The target is a bacterial guanylate kinase: MMPKGRLFIVSGPSGVGKSTLINRFLGEDDRSTFSISCTTRPKRPHEIEGKDYHFIDNDQFRDLVGWDHFLEWEEVHGYFYGTPAHEILHNLERGVDVVLDIDVKGALTIRQKCPRAYLIFIEPPSVDDLIRRLSLRGEQEIAKRMQRVREEMSKKDLFDCAIINDTLRSAYETFKSVISEARRQEHGKNNC

The starting design is an antibody Fv: VH: EVKLEESGGGLVQPGGSMKLSCAASGFTFSRRYMDWVRQSPEKGLEWVAEITAKLFDYATNYAESVKGRFTISRDDSRSVVYLQMNNLKPEDTGIYYCTGAAMRYWGQGTTLTVSS VL: DIVLTQSPASLAVSLGQRATISCRASESLEGIFGSGLNWFQQKAGQPPKFLIYAASNLGSGVPARFSGSGSGTDFSLIIHPVEEDDTAVYFCQQFKSSPRTFGGGTKLEIK

The site centres on a target helix carrying R62, L64, V65, G66 and W67, followed by a loop with D68 and H69. The heavy chain meets the helix, D68 and the strand residues W73 and F80. The light chain meets W67 and a patch formed by C38, H54, L64, H69 and P84.

Binder residues carry H: or L: for heavy or light chain, target residues have no prefix, and numbering is sequential along each chain. All structures and binding effects here are computed predictions, not bench measurements.

We begin with L:F95Y in CDR-L3, where the phenylalanine packs on W67. Predicted binding is essentially unchanged, so the starting design stays as the working design. The tyrosine still lies against W67, H:M103 joins it there, and L:R100 forms a salt bridge with D63. The ring seems to do the work, with no net benefit from the hydroxyl.

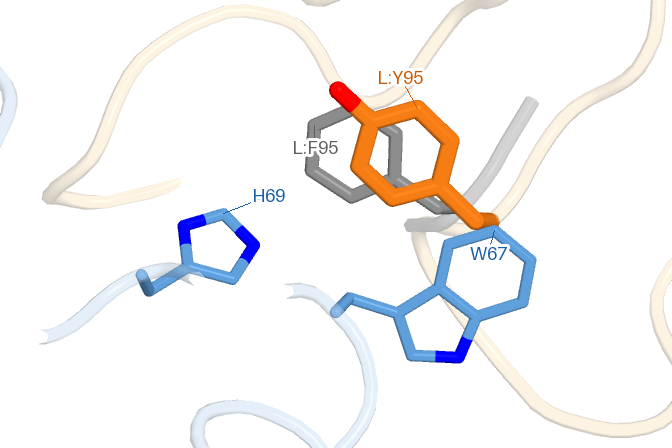
L:F95Y near W67 and H69, with the old side chain gray, the new one orange and target residues blue, as in all close-ups. The close-ups each come from a single predicted structure, whose polar contacts are dashed; only those that persist from model to model count as bonds in the text.

The next variant combines H:R32Y, L:I32V, L:F33K and L:F95Y. H:R32 makes a salt bridge with D68, L:I32 touches H54, L:F33 fills the patch around C38 and L64, and L:F95 rests on W67. This is a far poorer predicted binder, with no reliable placement on the target. L:F95Y was harmless alone, so suspicion falls on the others, perhaps especially a charged lysine in a largely nonpolar patch.

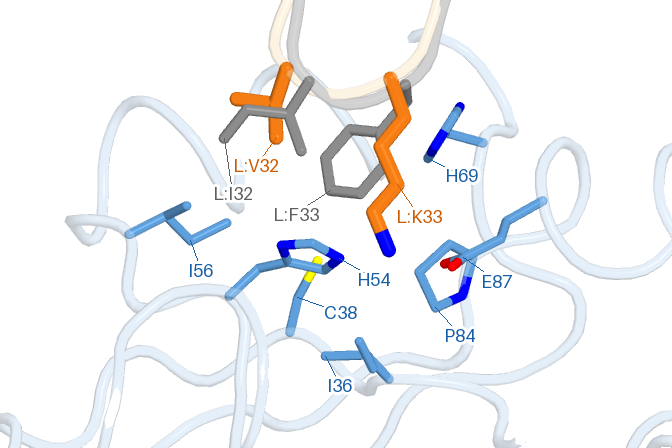
L:F33K and L:I32V laid onto the earlier design's pose, with I36, C38, H54, I56, H69, P84 and E87.

H:A102G removes a CDR-H3 methyl group that packs on W67. The result is a better predicted binder, and it becomes the working design. The glycine makes a backbone-to-backbone hydrogen bond with G66, H:A101 now packs on D68, and H:R104 hydrogen-bonds to the W67 backbone. Losing the side chain probably lets the loop settle closer to the end of the helix.

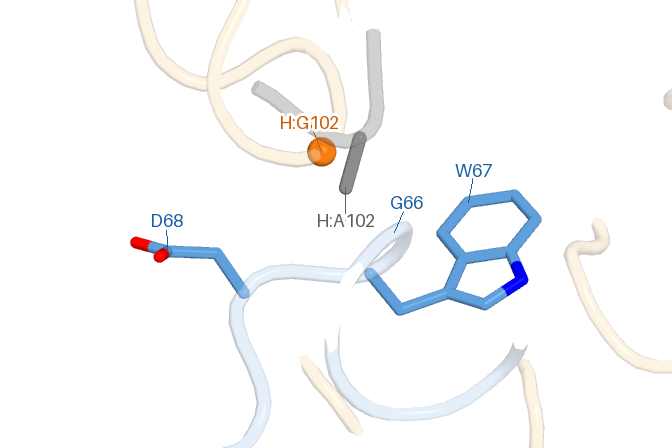
H:A102G beside G66, W67 and D68.

H:R31M, H:Y33V and L:F33H come together. In CDR-H1, H:R31 packs on W73 and hydrogen-bonds to its backbone, while H:Y33 bonds to the R62 backbone and lies across R62, V65 and G66. L:F33 occupies its patch. The variant is a much poorer predicted binder and has no dependable pose. Neither methionine nor valine can supply those side-chain hydrogen bonds, though the blame cannot be divided among the swaps.

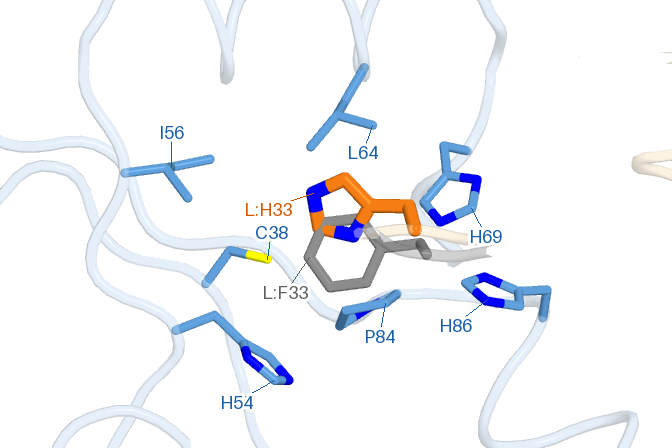
L:F33H laid onto the earlier design's pose, among C38, H54, I56, L64, H69, P84 and H86.

L:F95L replaces the ring against W67 with a branched aliphatic side chain. That makes a poorer predicted binder. Leucine still packs on W67, but H:A101 loses its contact with D68. Since tyrosine was tolerated, a flat aromatic face probably suits the tryptophan better than hydrophobic bulk alone.

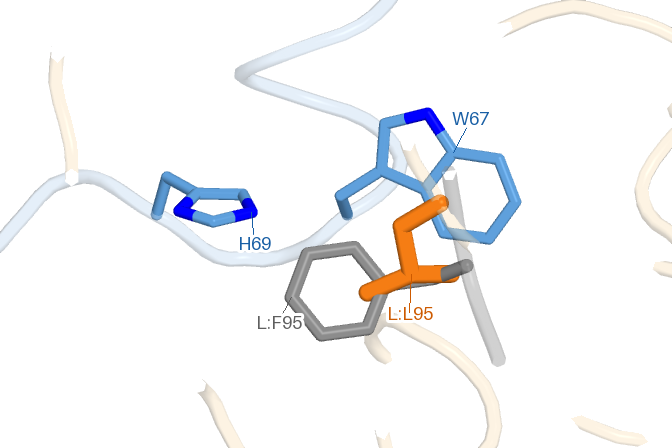
L:F95L with W67 and H69.

Next are H:R31K, H:L55F, H:R104P and L:G34S. H:R31 and the CDR-H2 residue H:L55 both contact W73, H:R104 holds the W67 backbone and packs on D68, and L:G34 has no steady contact. Predicted binding falls sharply, and the binding mode is unresolved. Proline cannot replace the arginine's hydrogen bond and may distort CDR-H3, while phenylalanine could crowd W73. Either might contribute.

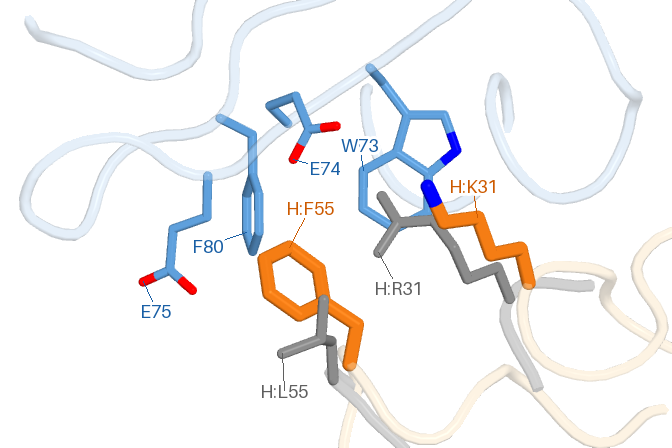
H:L55F and H:R31K near W73, E74, E75 and F80.

Another variant carries H:R32N, H:R104F and L:F33S. H:R32 pairs with D68 but also sits near the like-charged K113, H:R104 contacts W67 and D68, and L:F33 covers its patch. It comes out a far poorer predicted binder, without a trustworthy pose. Taking both arginines from the acidic D68 while stripping the ring from the patch plausibly weakens separate anchors at once.

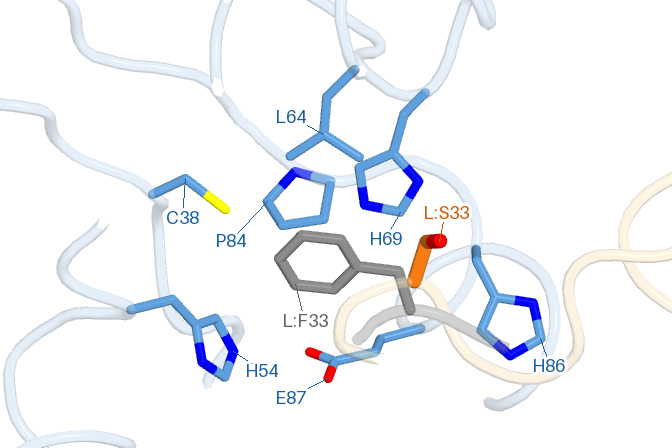
L:F33S amid C38, H54, L64, H69, P84, H86 and E87.

H:G102A, H:R104K, L:F95M and L:R100Y all surround W67. The glycine bonds to G66, H:R104 contacts the W67 backbone and D68, and both light-chain residues pack on the tryptophan. Together they give a poorer predicted binder. Alanine returns to W67 without the G66 bond, and H:A101 leaves D68. Lysine forms a salt bridge with D68 but drops the W67 bond. Methionine packs on W67 and bonds to it through its own backbone, while tyrosine only grazes it. Reversing the helpful glycine swap likely explains part of the decline.

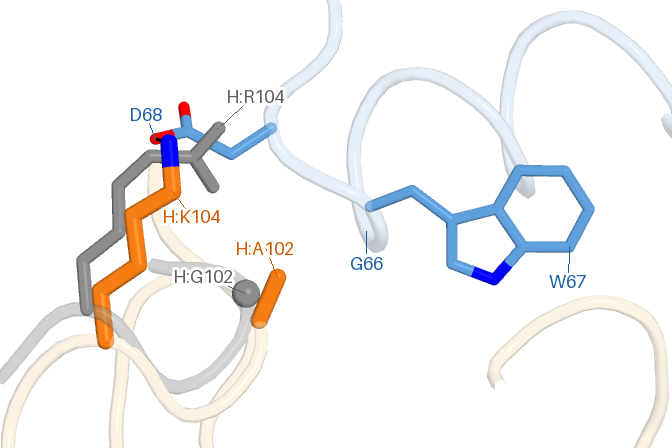
H:G102A and H:R104K beside G66, W67 and D68.

We then have H:R31F, H:L55W, H:F56Y and L:F33N. The heavy-chain residues all touch W73, with H:F56 also nestled against R62, V65 and F80, and L:F33 sits in its patch. The variant is a much poorer predicted binder, and its position on the target is uncertain. Bulkier rings may overcrowd W73, and asparagine offers the patch little nonpolar surface, but neither effect is isolated.

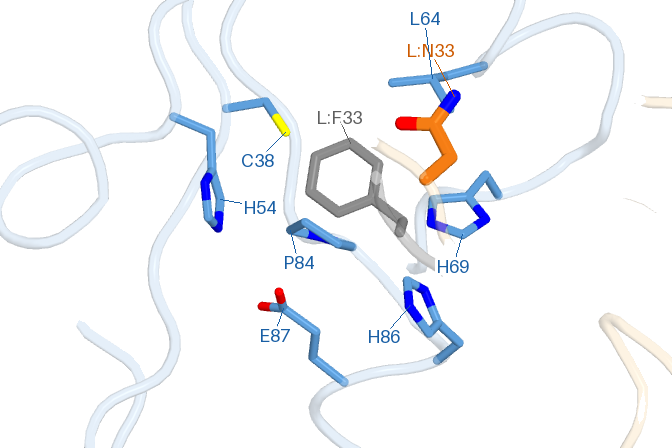
L:F33N laid onto the earlier design's pose, with C38, H54, L64, H69, P84, H86 and E87.

H:R31V alone changes the arginine that lies along W73 and bonds to its backbone. It yields a far poorer predicted binder with no convincing pose. Valine is short and has no side-chain donor, so the position probably needs both reach and hydrogen bonding. Losing this arginine may also have contributed when methionine, lysine and phenylalanine stood here.

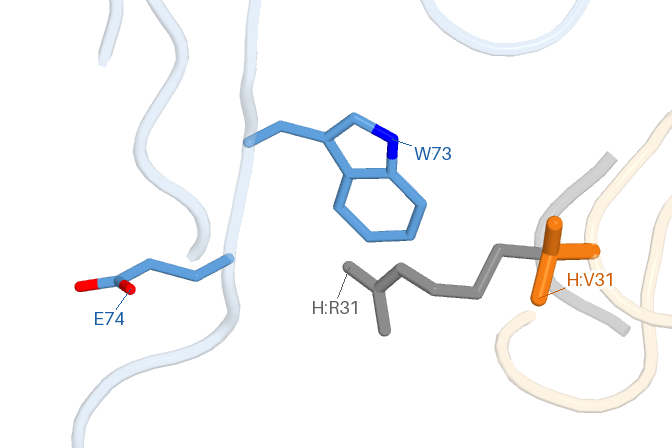
H:R31V next to W73 and E74.

H:G102Q, L:F33H and L:N57K alter the glycine bonded to G66, the ring in the patch, and a CDR-L2 asparagine that brushes H86. This too is a much poorer predicted binder, lacking a reliable pose. If even alanine is unfavorable at H:102, glutamine may be hard to fit, although the other swaps could share the cost.

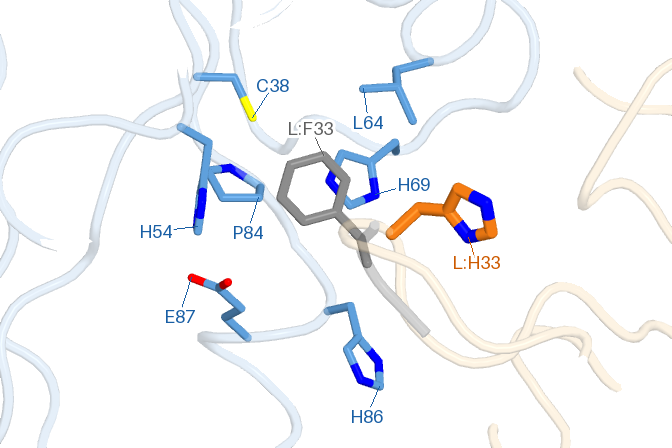
L:F33H with C38, H54, L64, H69, P84, H86 and E87.

Now come H:R32H, H:L55A and H:A101I. The arginine pairs with D68 close to K113, the leucine packs on W73, and the alanine packs on D68. The combination is a better predicted binder, and all three swaps enter the working design. Histidine makes only glancing contact with D68, while the new alanine and isoleucine keep their predecessors' partners. Less repulsion from K113, more room at W73 or fuller packing on D68 could each help. Evidently the H:R32 salt bridge is dispensable in this setting.

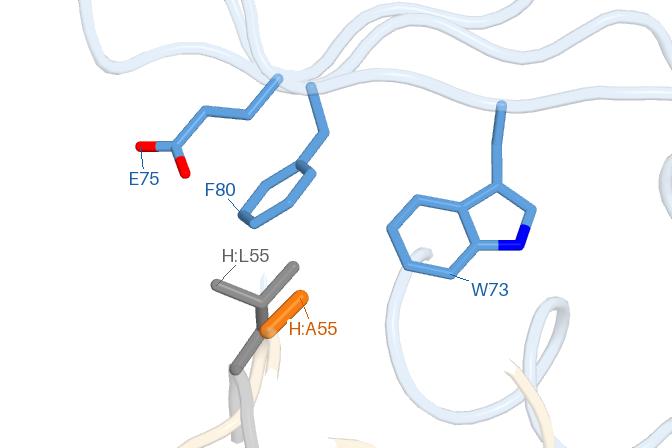
H:L55A beside W73, E75 and F80.

L:I32L, L:F33H, L:S60Y and L:F95V are all light-chain swaps. In the working design L:I32 touches I56, L:F33 spans C38, H54, I56, L64, H69 and H86, L:S60 hydrogen-bonds to N191, and L:F95 packs on W67. They make a poorer predicted binder. Leucine shifts to H54, histidine keeps only L64 and H69, tyrosine skims N191, and valine stays on W67. H:R104 trades its W67 bond for a D68 salt bridge, H:I101 leaves D68, and L:Y53 loses a hydrogen bond to H69. Thinner coverage of the patch and the missing ring at W67 are plausible causes.

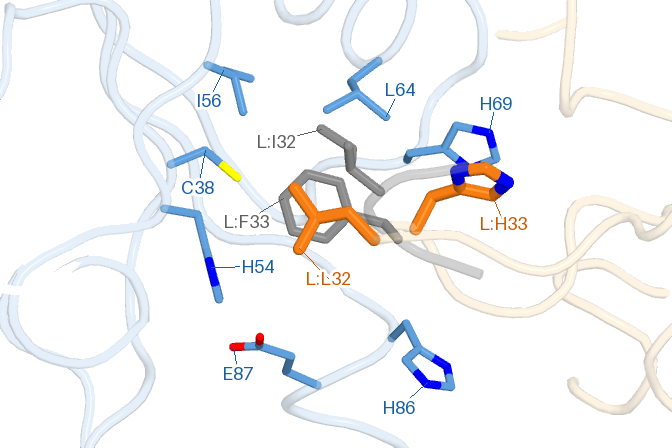
L:F33H and L:I32L among C38, H54, I56, L64, H69, H86 and E87.

With H:R31Y, L:F33T and L:Y53H, we change the arginine on W73, the ring in the patch, and the framework tyrosine bonded to H69. The outcome is a poorer predicted binder, though it keeps a pose. The tyrosine at H:31 packs on W73 and preserves the backbone bond, adding another hydrogen bond to that residue, which fits the need for reach and a donor. Threonine bonds to H69 and packs on it, L64 and P84, but misses C38 and H54. Histidine only brushes W67, D68 and H69, and H:R104 again exchanges its W67 bond for the salt bridge. The new polar contacts apparently do not repay the losses.

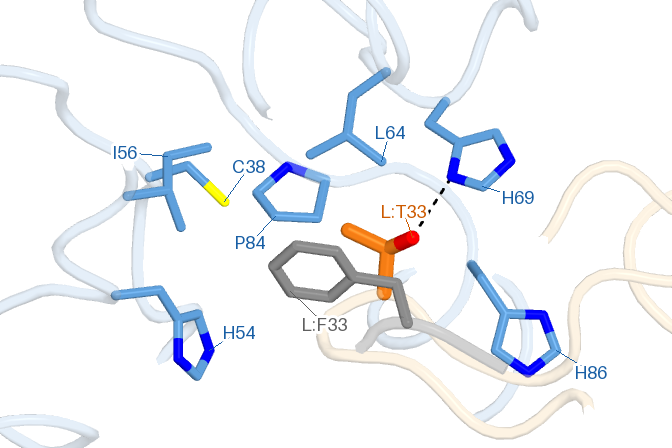
L:F33T with C38, H54, I56, L64, H69, P84 and H86.

H:A53V, L:G31A, L:G36V and L:K96Y change residues with no steady target contact. This variant is a better predicted binder and becomes the working design. H:V53 packs on W73, while L:A31 and L:V36 pack on W67 and L:Y96 touches it lightly. H:A55 reaches F80, and H:R104 adds a salt bridge and a backbone hydrogen bond with D68. L:I32 loses I56, and L:F33 and L:Y53 loosen their hold on H69. Filling space around both tryptophans probably outweighs this, although no single swap can take the credit.

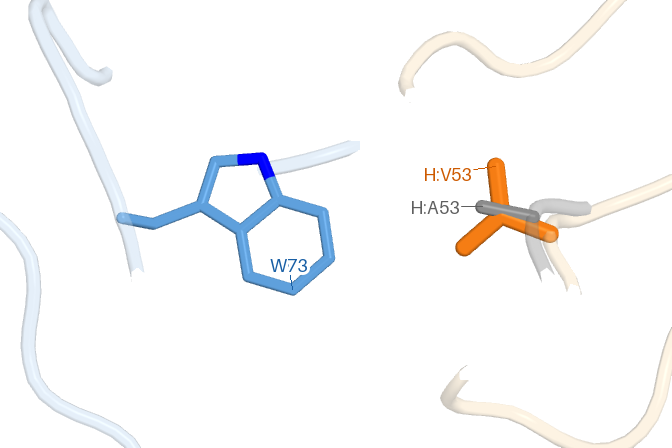
H:A53V beside W73.

H:Y33L, H:G102L and L:Y53H replace the tyrosine that bonds to the R62 backbone and covers V65 and G66, the glycine now lightly touching G66, W67 and D68, and the tyrosine grazing H69. The result is a far poorer predicted binder. H:L33 keeps only G66, H:L102 packs on W67, and histidine makes no steady contact. L:F33 and L:Y96 gain packing on H69 and W67 respectively, but H:R104 loses its backbone bonds to W67 and D68 and its packing on D68. The bulk at H:102 may push CDR-H3 away, compounding the lost R62 bond.

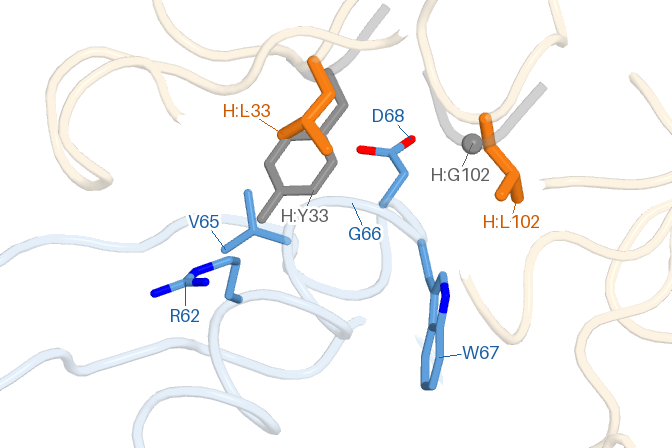
H:Y33L and H:G102L against R62, V65, G66, W67 and D68.

The best design overall carries H:R32H, H:A53V, H:L55A, H:A101I, H:A102G, L:G31A, L:G36V and L:K96Y. It is a far better predicted binder than the start, with a confidently modelled interface: VH: EVKLEESGGGLVQPGGSMKLSCAASGFTFSRHYMDWVRQSPEKGLEWVAEITVKAFDYATNYAESVKGRFTISRDDSRSVVYLQMNNLKPEDTGIYYCTGIGMRYWGQGTTLTVSS VL: DIVLTQSPASLAVSLGQRATISCRASESLEAIFGSVLNWFQQKAGQPPKFLIYAASNLGSGVPARFSGSGSGTDFSLIIHPVEEDDTAVYFCQQFYSSPRTFGGGTKLEIK

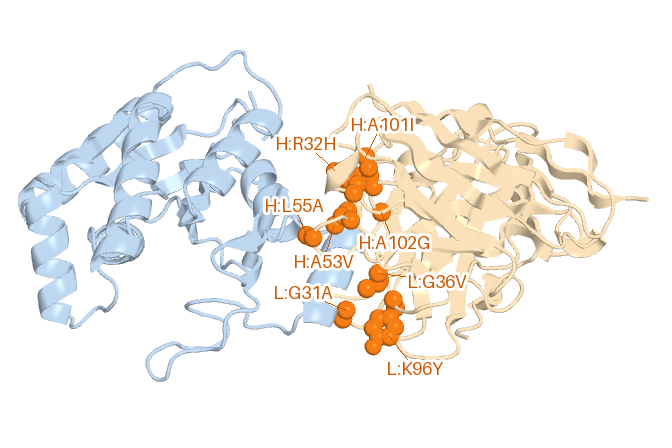
The whole final complex, with the target pale blue, the binder pale orange and side chains that differ from the start as orange spheres.

For this target, the predictions favor close nonpolar packing around W67 and W73, anchored by hydrogen bonds to the target backbone. At W73 they favor arginine at H:31, which in the best design also forms a salt bridge with E74, alongside compact residues at H:53 and H:55 and the H:F56 ring reaching F61, R62, V65 and F80. Along the helix, H:Y33 supplies packing and a bond to the R62 backbone. Glycine at H:102 appears to let CDR-H3 approach, so that H:R104 can engage W67 and D68 while H:I101 packs on D68. W67 suits an aromatic ring at L:95 with small hydrophobic neighbors at L:31 and L:36, and the C38, H54, L64 and P84 patch suits phenylalanine at L:33.

The clearest things to avoid are a short nonpolar residue at H:31, a side chain at H:102, and an aliphatic replacement at L:95. Polar residues at L:33, larger rings at H:55, and the loss of H:Y33 or H:R104 also go with poorer predicted binding, though only ever in combination with other swaps.